Engineer: The target is heat shock protein 15, from bacteria: MFMDTASPDSAIRLDKWLWAARFFKTRTLAAEAAAGGKVKLNGERVKAAKAIRLGDALNIHIGPYEYVVRVLVLSAKRGPATQAALLYEESESSQTARKALATRLAAERQHAIHTNGRPSKKERRQIIRFKKSRTE

The starting nanobody is: EVKLVESGGGLVQPGGSLRLSCAASGSISSLTFMGWYRQTPGKQRDLVADINIYGETRYGDSVKGRFTISRDNTKNTVYLQMNSLKPEDTAVYYCYGYLRGKGDYWGQGTQVTVSS

Backbone model:
Amino acid sequence: MFMDTASPDSAIRLDKWLWAARFFKTRTLAAEAAAGGKVKLNGERVKAAKAIRLGDALNIHIGPYEYVVRVLVLSAKRGPATQAALLYEESESSQTARKALATRLAAERQHAIHTNGRPSKKERRQIIRFKKSRTE
Amino acid sequence: EVKLVESGGGLVQPGGSLRLSCAASGSISSLTFMGWYRQTPGKQRDLVADINIYGETRYGDSVKGRFTISRDNTKNTVYLQMNSLKPEDTAVYYCYGYLRGKGDYWGQGTQVTVSS
Repeated sequence: MFMDTASPDSAIRLDKWLWAARFFKTRTLAAEAAAGGKVKLNGERVKAAKAIRLGDALNIHIGPYEYVVRVLVLSAKRGPATQAALLYEESESSQTARKALATRLAAERQHAIHTNGRPSKKERRQIIRFKKSRTE
Repeated sequence: EVKLVESGGGLVQPGGSLRLSCAASGSISSLTFMGWYRQTPGKQRDLVADINIYGETRYGDSVKGRFTISRDNTKNTVYLQMNSLKPEDTAVYYCYGYLRGKGDYWGQGTQVTVSS
């Protein structure tokens, strides 16, 4: 081949990486999330098959929560949660926001019980989807 | 504290080659990424290449196929082999490091000039 192509980047499909990093229980769920606009790569909506690279920033919406992470490792292997967490680093602001939201939603469930109130239809759907997408 | 020290810059003719080195010093086990960005006056720093501790790499589009990054984890040192240099590659090249939980680290920069 007389024409030089780009030096090969290390790369992995977005849906496979999301599964390997344990953001989604299956590759199918990861692919559906990307297709549904729940995942942005460097600020832009992307397809499930999009190749991600070292150092990429991902915004991942799961139920009511958002994870903002930097890709550190491109492994295609899904290990236990402790090993999967090494594939990325979540920003401190992302972790803080998720914890604050979790506390608020828990307080709203308790308030709804005491006041004869119920969570809104949207809130119930977000909670159900969150549990479903994070469980093995 | 992490310090990054570059070497290997200089003046080279178009089509020539240079090899940059960057050593990380300080009390660290390893940087998550090491690599290189470059900057021309008045512009933002652009990714040239980076590499993680497992040897996974990323290259800027303009240097793919001409530059090769490599890393020696035992020396906390990253190397950039720059082949087929063009005048457009003229820039200050900054060593870059990323440490999980700590953030970005930058070297002082080394000038690379490609001119006939």

Where does it sit?

Analyst: Numbering runs sequentially along each chain, not by an antibody scheme. The binder's CDR2 lies against target loop residues Ser10, Leu54 and Leu72 to Leu74, while CDR3 reaches target Arg70 and Ala85 to Glu89. Every structure and binding effect here is computed, not measured. Each variant is compared with the reference, the best design so far.

Engineer: In CDR2, binder Asn52 rests on target Leu54 and hydrogen-bonds to the Leu72 backbone. Does Asn52Met weaken or strengthen the grip?

Analyst: It is predicted to weaken it greatly, and no reliable pose emerges. Methionine's side chain cannot make that hydrogen bond, which may explain the loss.

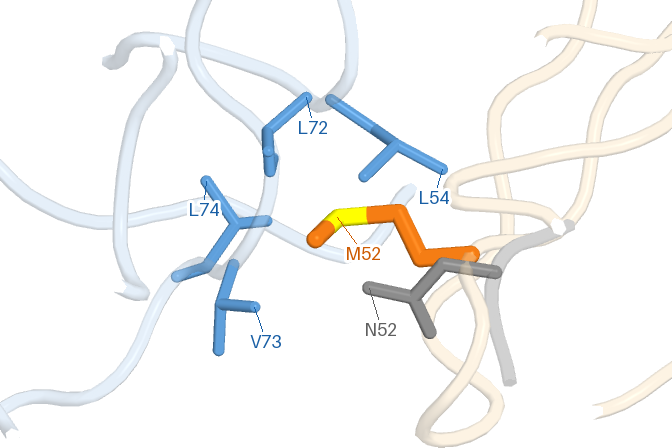
Asn52Met overlaid on the reference pose near target Leu54 and Leu72, with the old side chain gray, the new orange and target residues blue. These views use one predicted model apiece and draw its polar contacts as dashes; the discussion ignores those that don't recur across predictions.

Engineer: Binder Glu56, also in CDR2, touches target Ser10 and Leu74 and hydrogen-bonds to the Leu74 backbone. Which way does Glu56Gln move binding?

Analyst: Upward: predicted binding improves, and this becomes the reference. Glutamine keeps those contacts and adds target Leu54. A neutral amide probably sits more comfortably between leucines than a charge does.

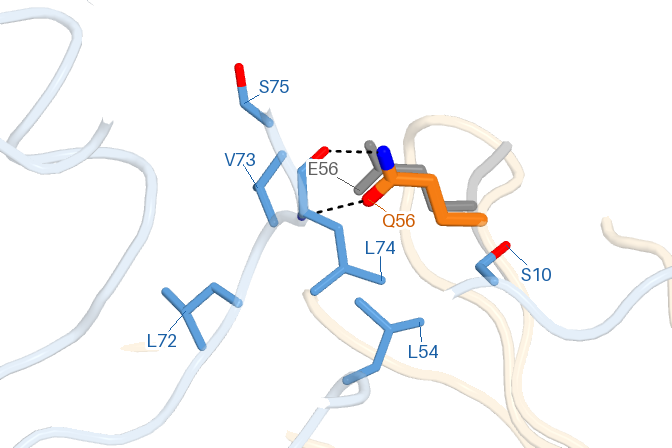
Glu56Gln with target Ser10, Leu54 and Leu74.

Engineer: In CDR3, binder Tyr98 lies against target Arg70 and Leu72 and hydrogen-bonds to Glu89. What is the impact of Tyr98Glu?

Analyst: Computed binding strength decreases sharply. Glutamate forms a salt bridge with Arg70, but it loses the ring's contacts and puts a negative charge beside Glu89, which likely outweighs the gain.

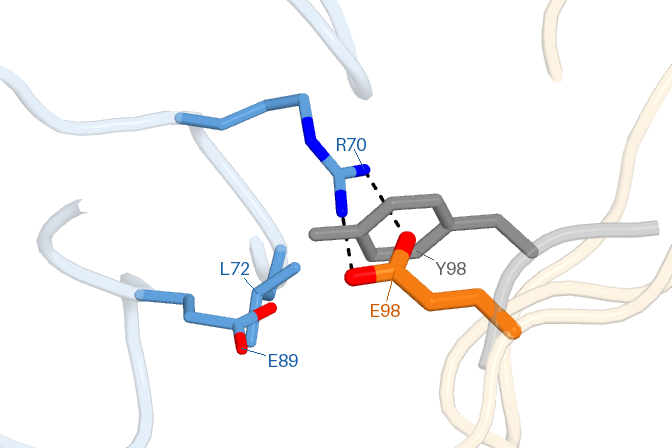
Tyr98Glu with target Arg70, Leu72 and Glu89.

Engineer: How's binding affected by Tyr98Asn, replacing that same ring?

Analyst: Negatively, in the prediction. Asparagine only grazes target Arg70 and Glu89. It avoids the repulsion but seems too short to keep the hydrogen bond.

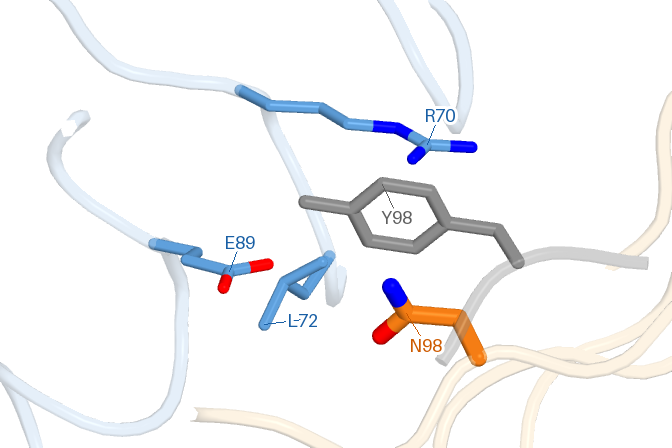
Tyr98Asn with target Arg70, Leu72 and Glu89.

Engineer: In CDR1, binder Phe33 covers target Leu54, Gly55 and Leu72. Would Phe33Val leave binding unaffected?

Analyst: Yes, essentially, as modelled, so phenylalanine stays. Valine hardly reaches Leu72, and CDR3 gains some contacts while losing others. The ring appears dispensable despite the surface it covers.

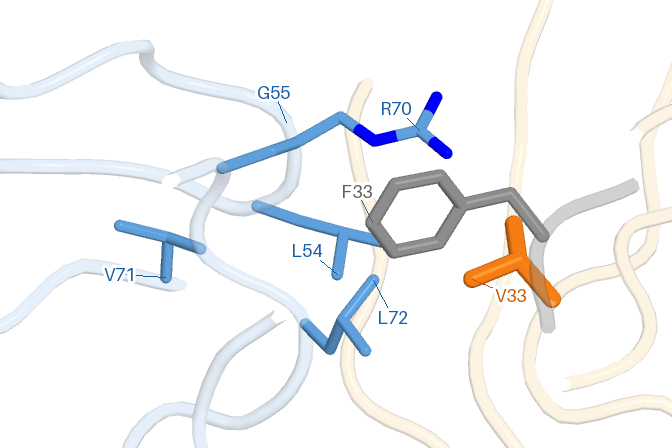
Phe33Val with target Leu54, Gly55 and Leu72.

Engineer: Back at binder Tyr98, beside target Arg70, Leu72 and Glu89, does Tyr98His loosen or tighten the grip?

Analyst: Neither: the predicted grip is about the same, and tyrosine stays. Histidine gives up the packing but keeps the hydrogen bond to Glu89, suggesting that this bond matters more.

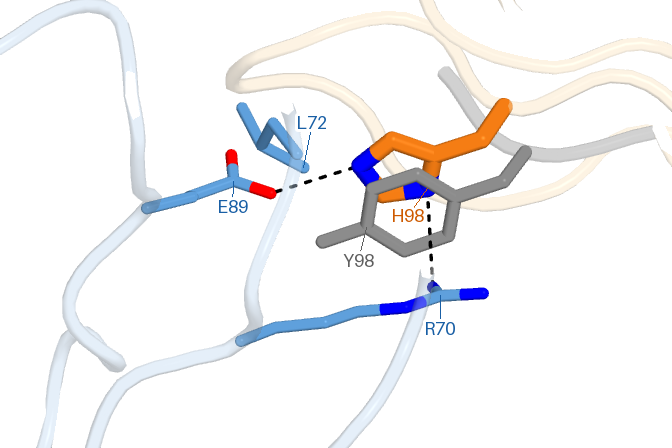
Tyr98His with target Arg70, Leu72 and Glu89.

Engineer: Binder Thr32, in CDR1, leans on target Leu72. In which direction does Thr32Ala shift binding?

Analyst: No real shift is predicted, and the reference stands. Alanine still touches Leu72, so a small nonpolar contact seems sufficient.

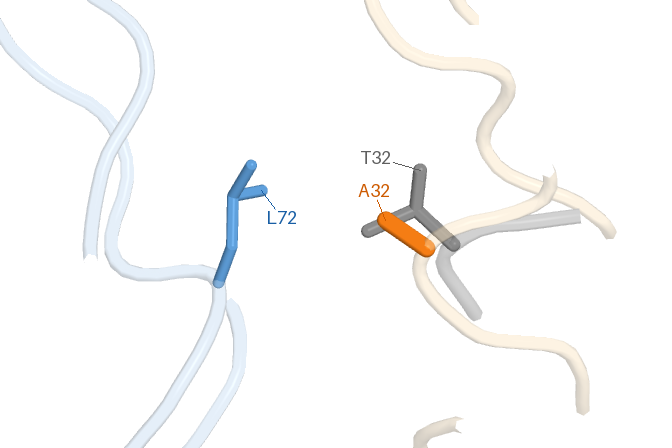
Thr32Ala with target Leu72.

Engineer: Binder Tyr96, in CDR3, hydrogen-bonds to target Arg70. What does Tyr96Asp do to binding strength?

Analyst: Computed strength is essentially unaffected, so it isn't adopted. Aspartate makes no lasting target contact despite a charge complementary to Arg70. The original bond probably contributes little.

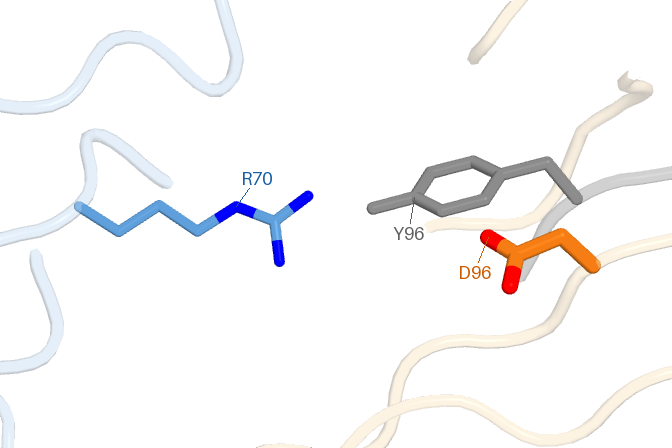
Tyr96Asp with target Arg70.

Engineer: Binder Gln56 touches target Ser10, Leu54 and Leu74, bonding to the Leu74 backbone. How does binding respond to Gln56Ser?

Analyst: Very negatively, by prediction, with no dependable pose. Serine is probably too short to span those residues and reach the backbone.

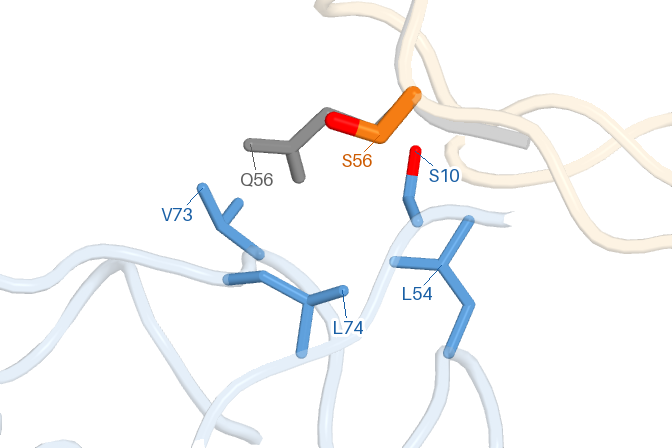
Gln56Ser overlaid on the reference pose near target Ser10, Leu54 and Leu74.

Engineer: Would Tyr98Trp, a larger ring where the binder meets target Arg70, Leu72 and Glu89, leave binding unchanged?

Analyst: No, binding is expected to drop steeply. Tryptophan touches Leu72 and Glu89 but lacks the hydrogen bond. Binder Arg100 also leaves Leu72, and binder Asp104 loses its salt bridge to Arg70, so the extra bulk may disturb CDR3.

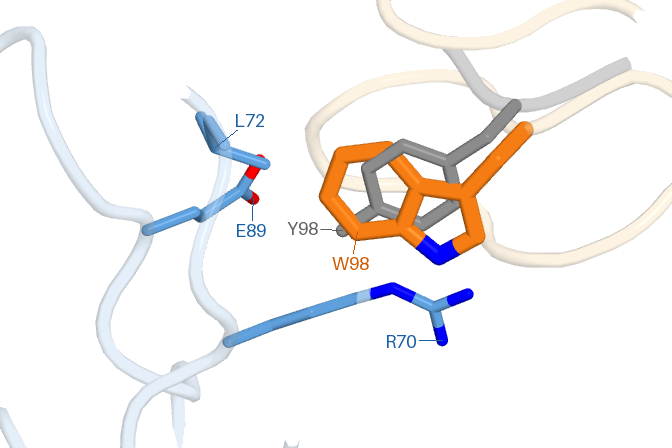
Tyr98Trp with target Arg70, Leu72 and Glu89.

Engineer: Binder Gly101, in CDR3, hydrogen-bonds through its backbone to target Glu89. Does Gly101Asn weaken or strengthen the hold?

Analyst: Neither, in the model, and glycine stays. Asparagine keeps the bond, which needs no particular side chain.

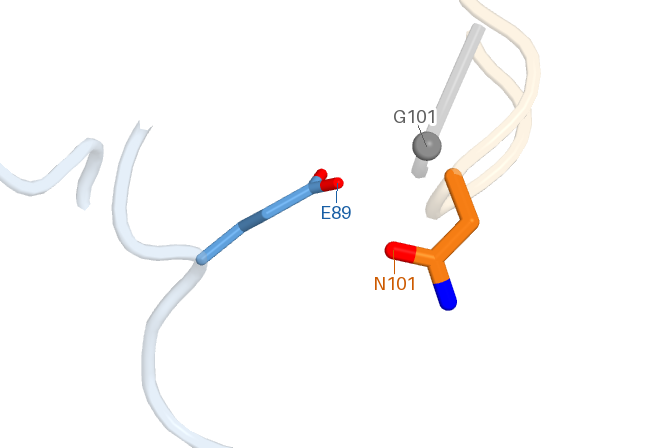
Gly101Asn with target Glu89.

Engineer: Next door, binder Arg100 lies against target Leu72 and Glu89 and hydrogen-bonds to the backbones of Ala85 and Tyr88. Which way does binding go with Arg100Leu?

Analyst: Downward: predicted binding deteriorates. Leucine retains only the Glu89 contact. It has neither arginine's reach nor its hydrogen-bond donors, the likely cause.

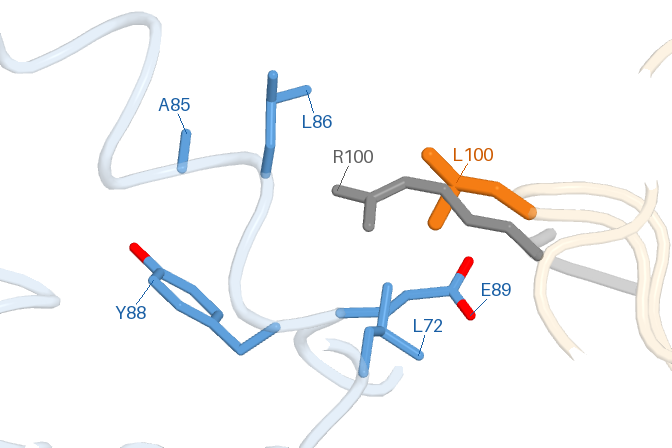
Arg100Leu with target Leu72, Ala85, Tyr88 and Glu89.

Engineer: What is the effect of Gln56Trp, where the binder's amide sits among target Ser10, Leu54 and Leu74?

Analyst: Predicted binding strength falls greatly, and the pose is uncertain. The rigid ring probably cannot fit while bonding to the Leu74 backbone as glutamine does.

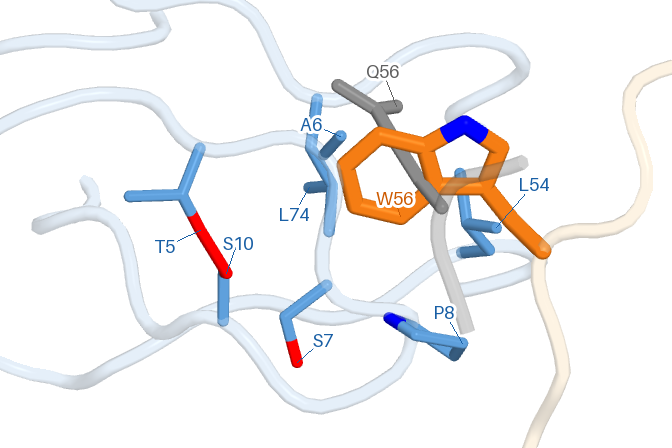
Gln56Trp with target Ser10, Leu54 and Leu74.

Engineer: Binder Asp50, in CDR2, only brushes target Leu54. How's binding affected by Asp50Tyr?

Analyst: Very positively, as computed, making this the new reference. Tyrosine settles against Leu54 and hydrogen-bonds to its backbone. Replacing a short, charged group with a ring that does both seems to outweigh losing the bond from binder Tyr59 to target Arg53 and the salt bridge from binder Asp104 to target Arg70.

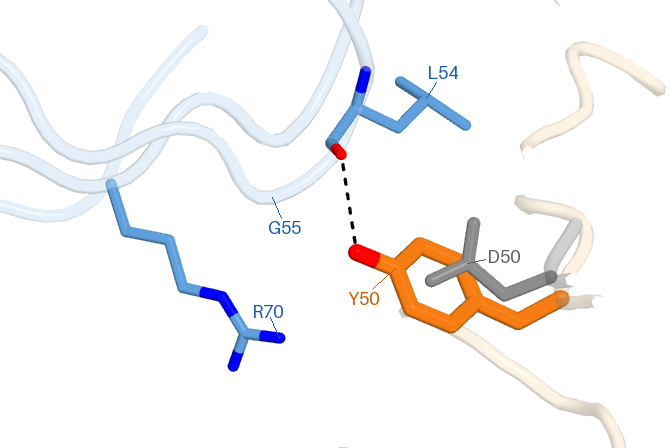
Asp50Tyr with target Leu54, Gly55 and Arg70.

Engineer: With Tyr50 in place, binder Gln56 still contacts target Ser10, Leu54 and Leu74. Would Gln56Ser leave this reference's binding unaffected?

Analyst: No, predicted binding drops sharply, again without a trustworthy pose. Tyr50 apparently cannot make up for the shortened side chain.

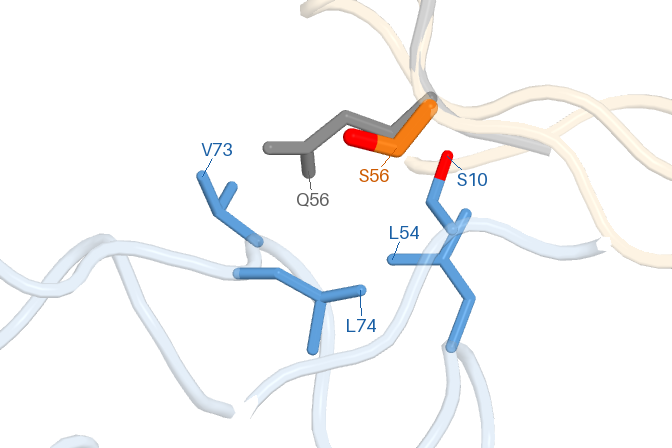
Gln56Ser overlaid on the reference pose near target Ser10, Leu54 and Leu74.

Engineer: Which design is best overall?

Analyst: Asp50Tyr + Glu56Gln, with a confidently modelled interface and far better predicted binding than the start: EVKLVESGGGLVQPGGSLRLSCAASGSISSLTFMGWYRQTPGKQRDLVAYINIYGQTRYGDSVKGRFTISRDNTKNTVYLQMNSLKPEDTAVYYCYGYLRGKGDYWGQGTQVTVSS

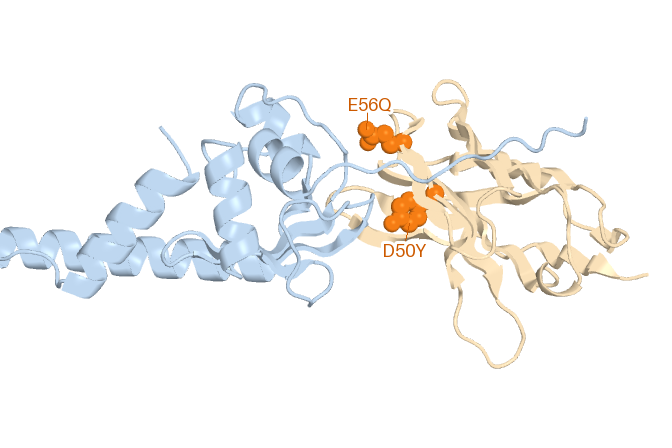
The final complex, target pale blue and binder pale orange, with the changed side chains as orange spheres.

Engineer: So what does this target want from a binder?

Analyst: The predictions favor side chains that hydrogen-bond to the target's backbone while lying against its leucines. In the binder's CDR2, that means Tyr50 at target Leu54, Asn52 reaching Leu72, and neutral Gln56 at Leu74. In CDR3, they favor Arg100 reaching the backbone of target Ala85 and Tyr88, and a moderately sized ring at 98, tyrosine or histidine, that bonds to target Glu89. Binder positions 32, 33, 96 and 101 each tolerate the substitution tried.

They argue against methionine at 52, leucine at 100, and much shorter or bulkier residues at 56 and 98. Acids also fare worse than the favored neutral residues at 50, 56 and 98, even when one gains a salt bridge.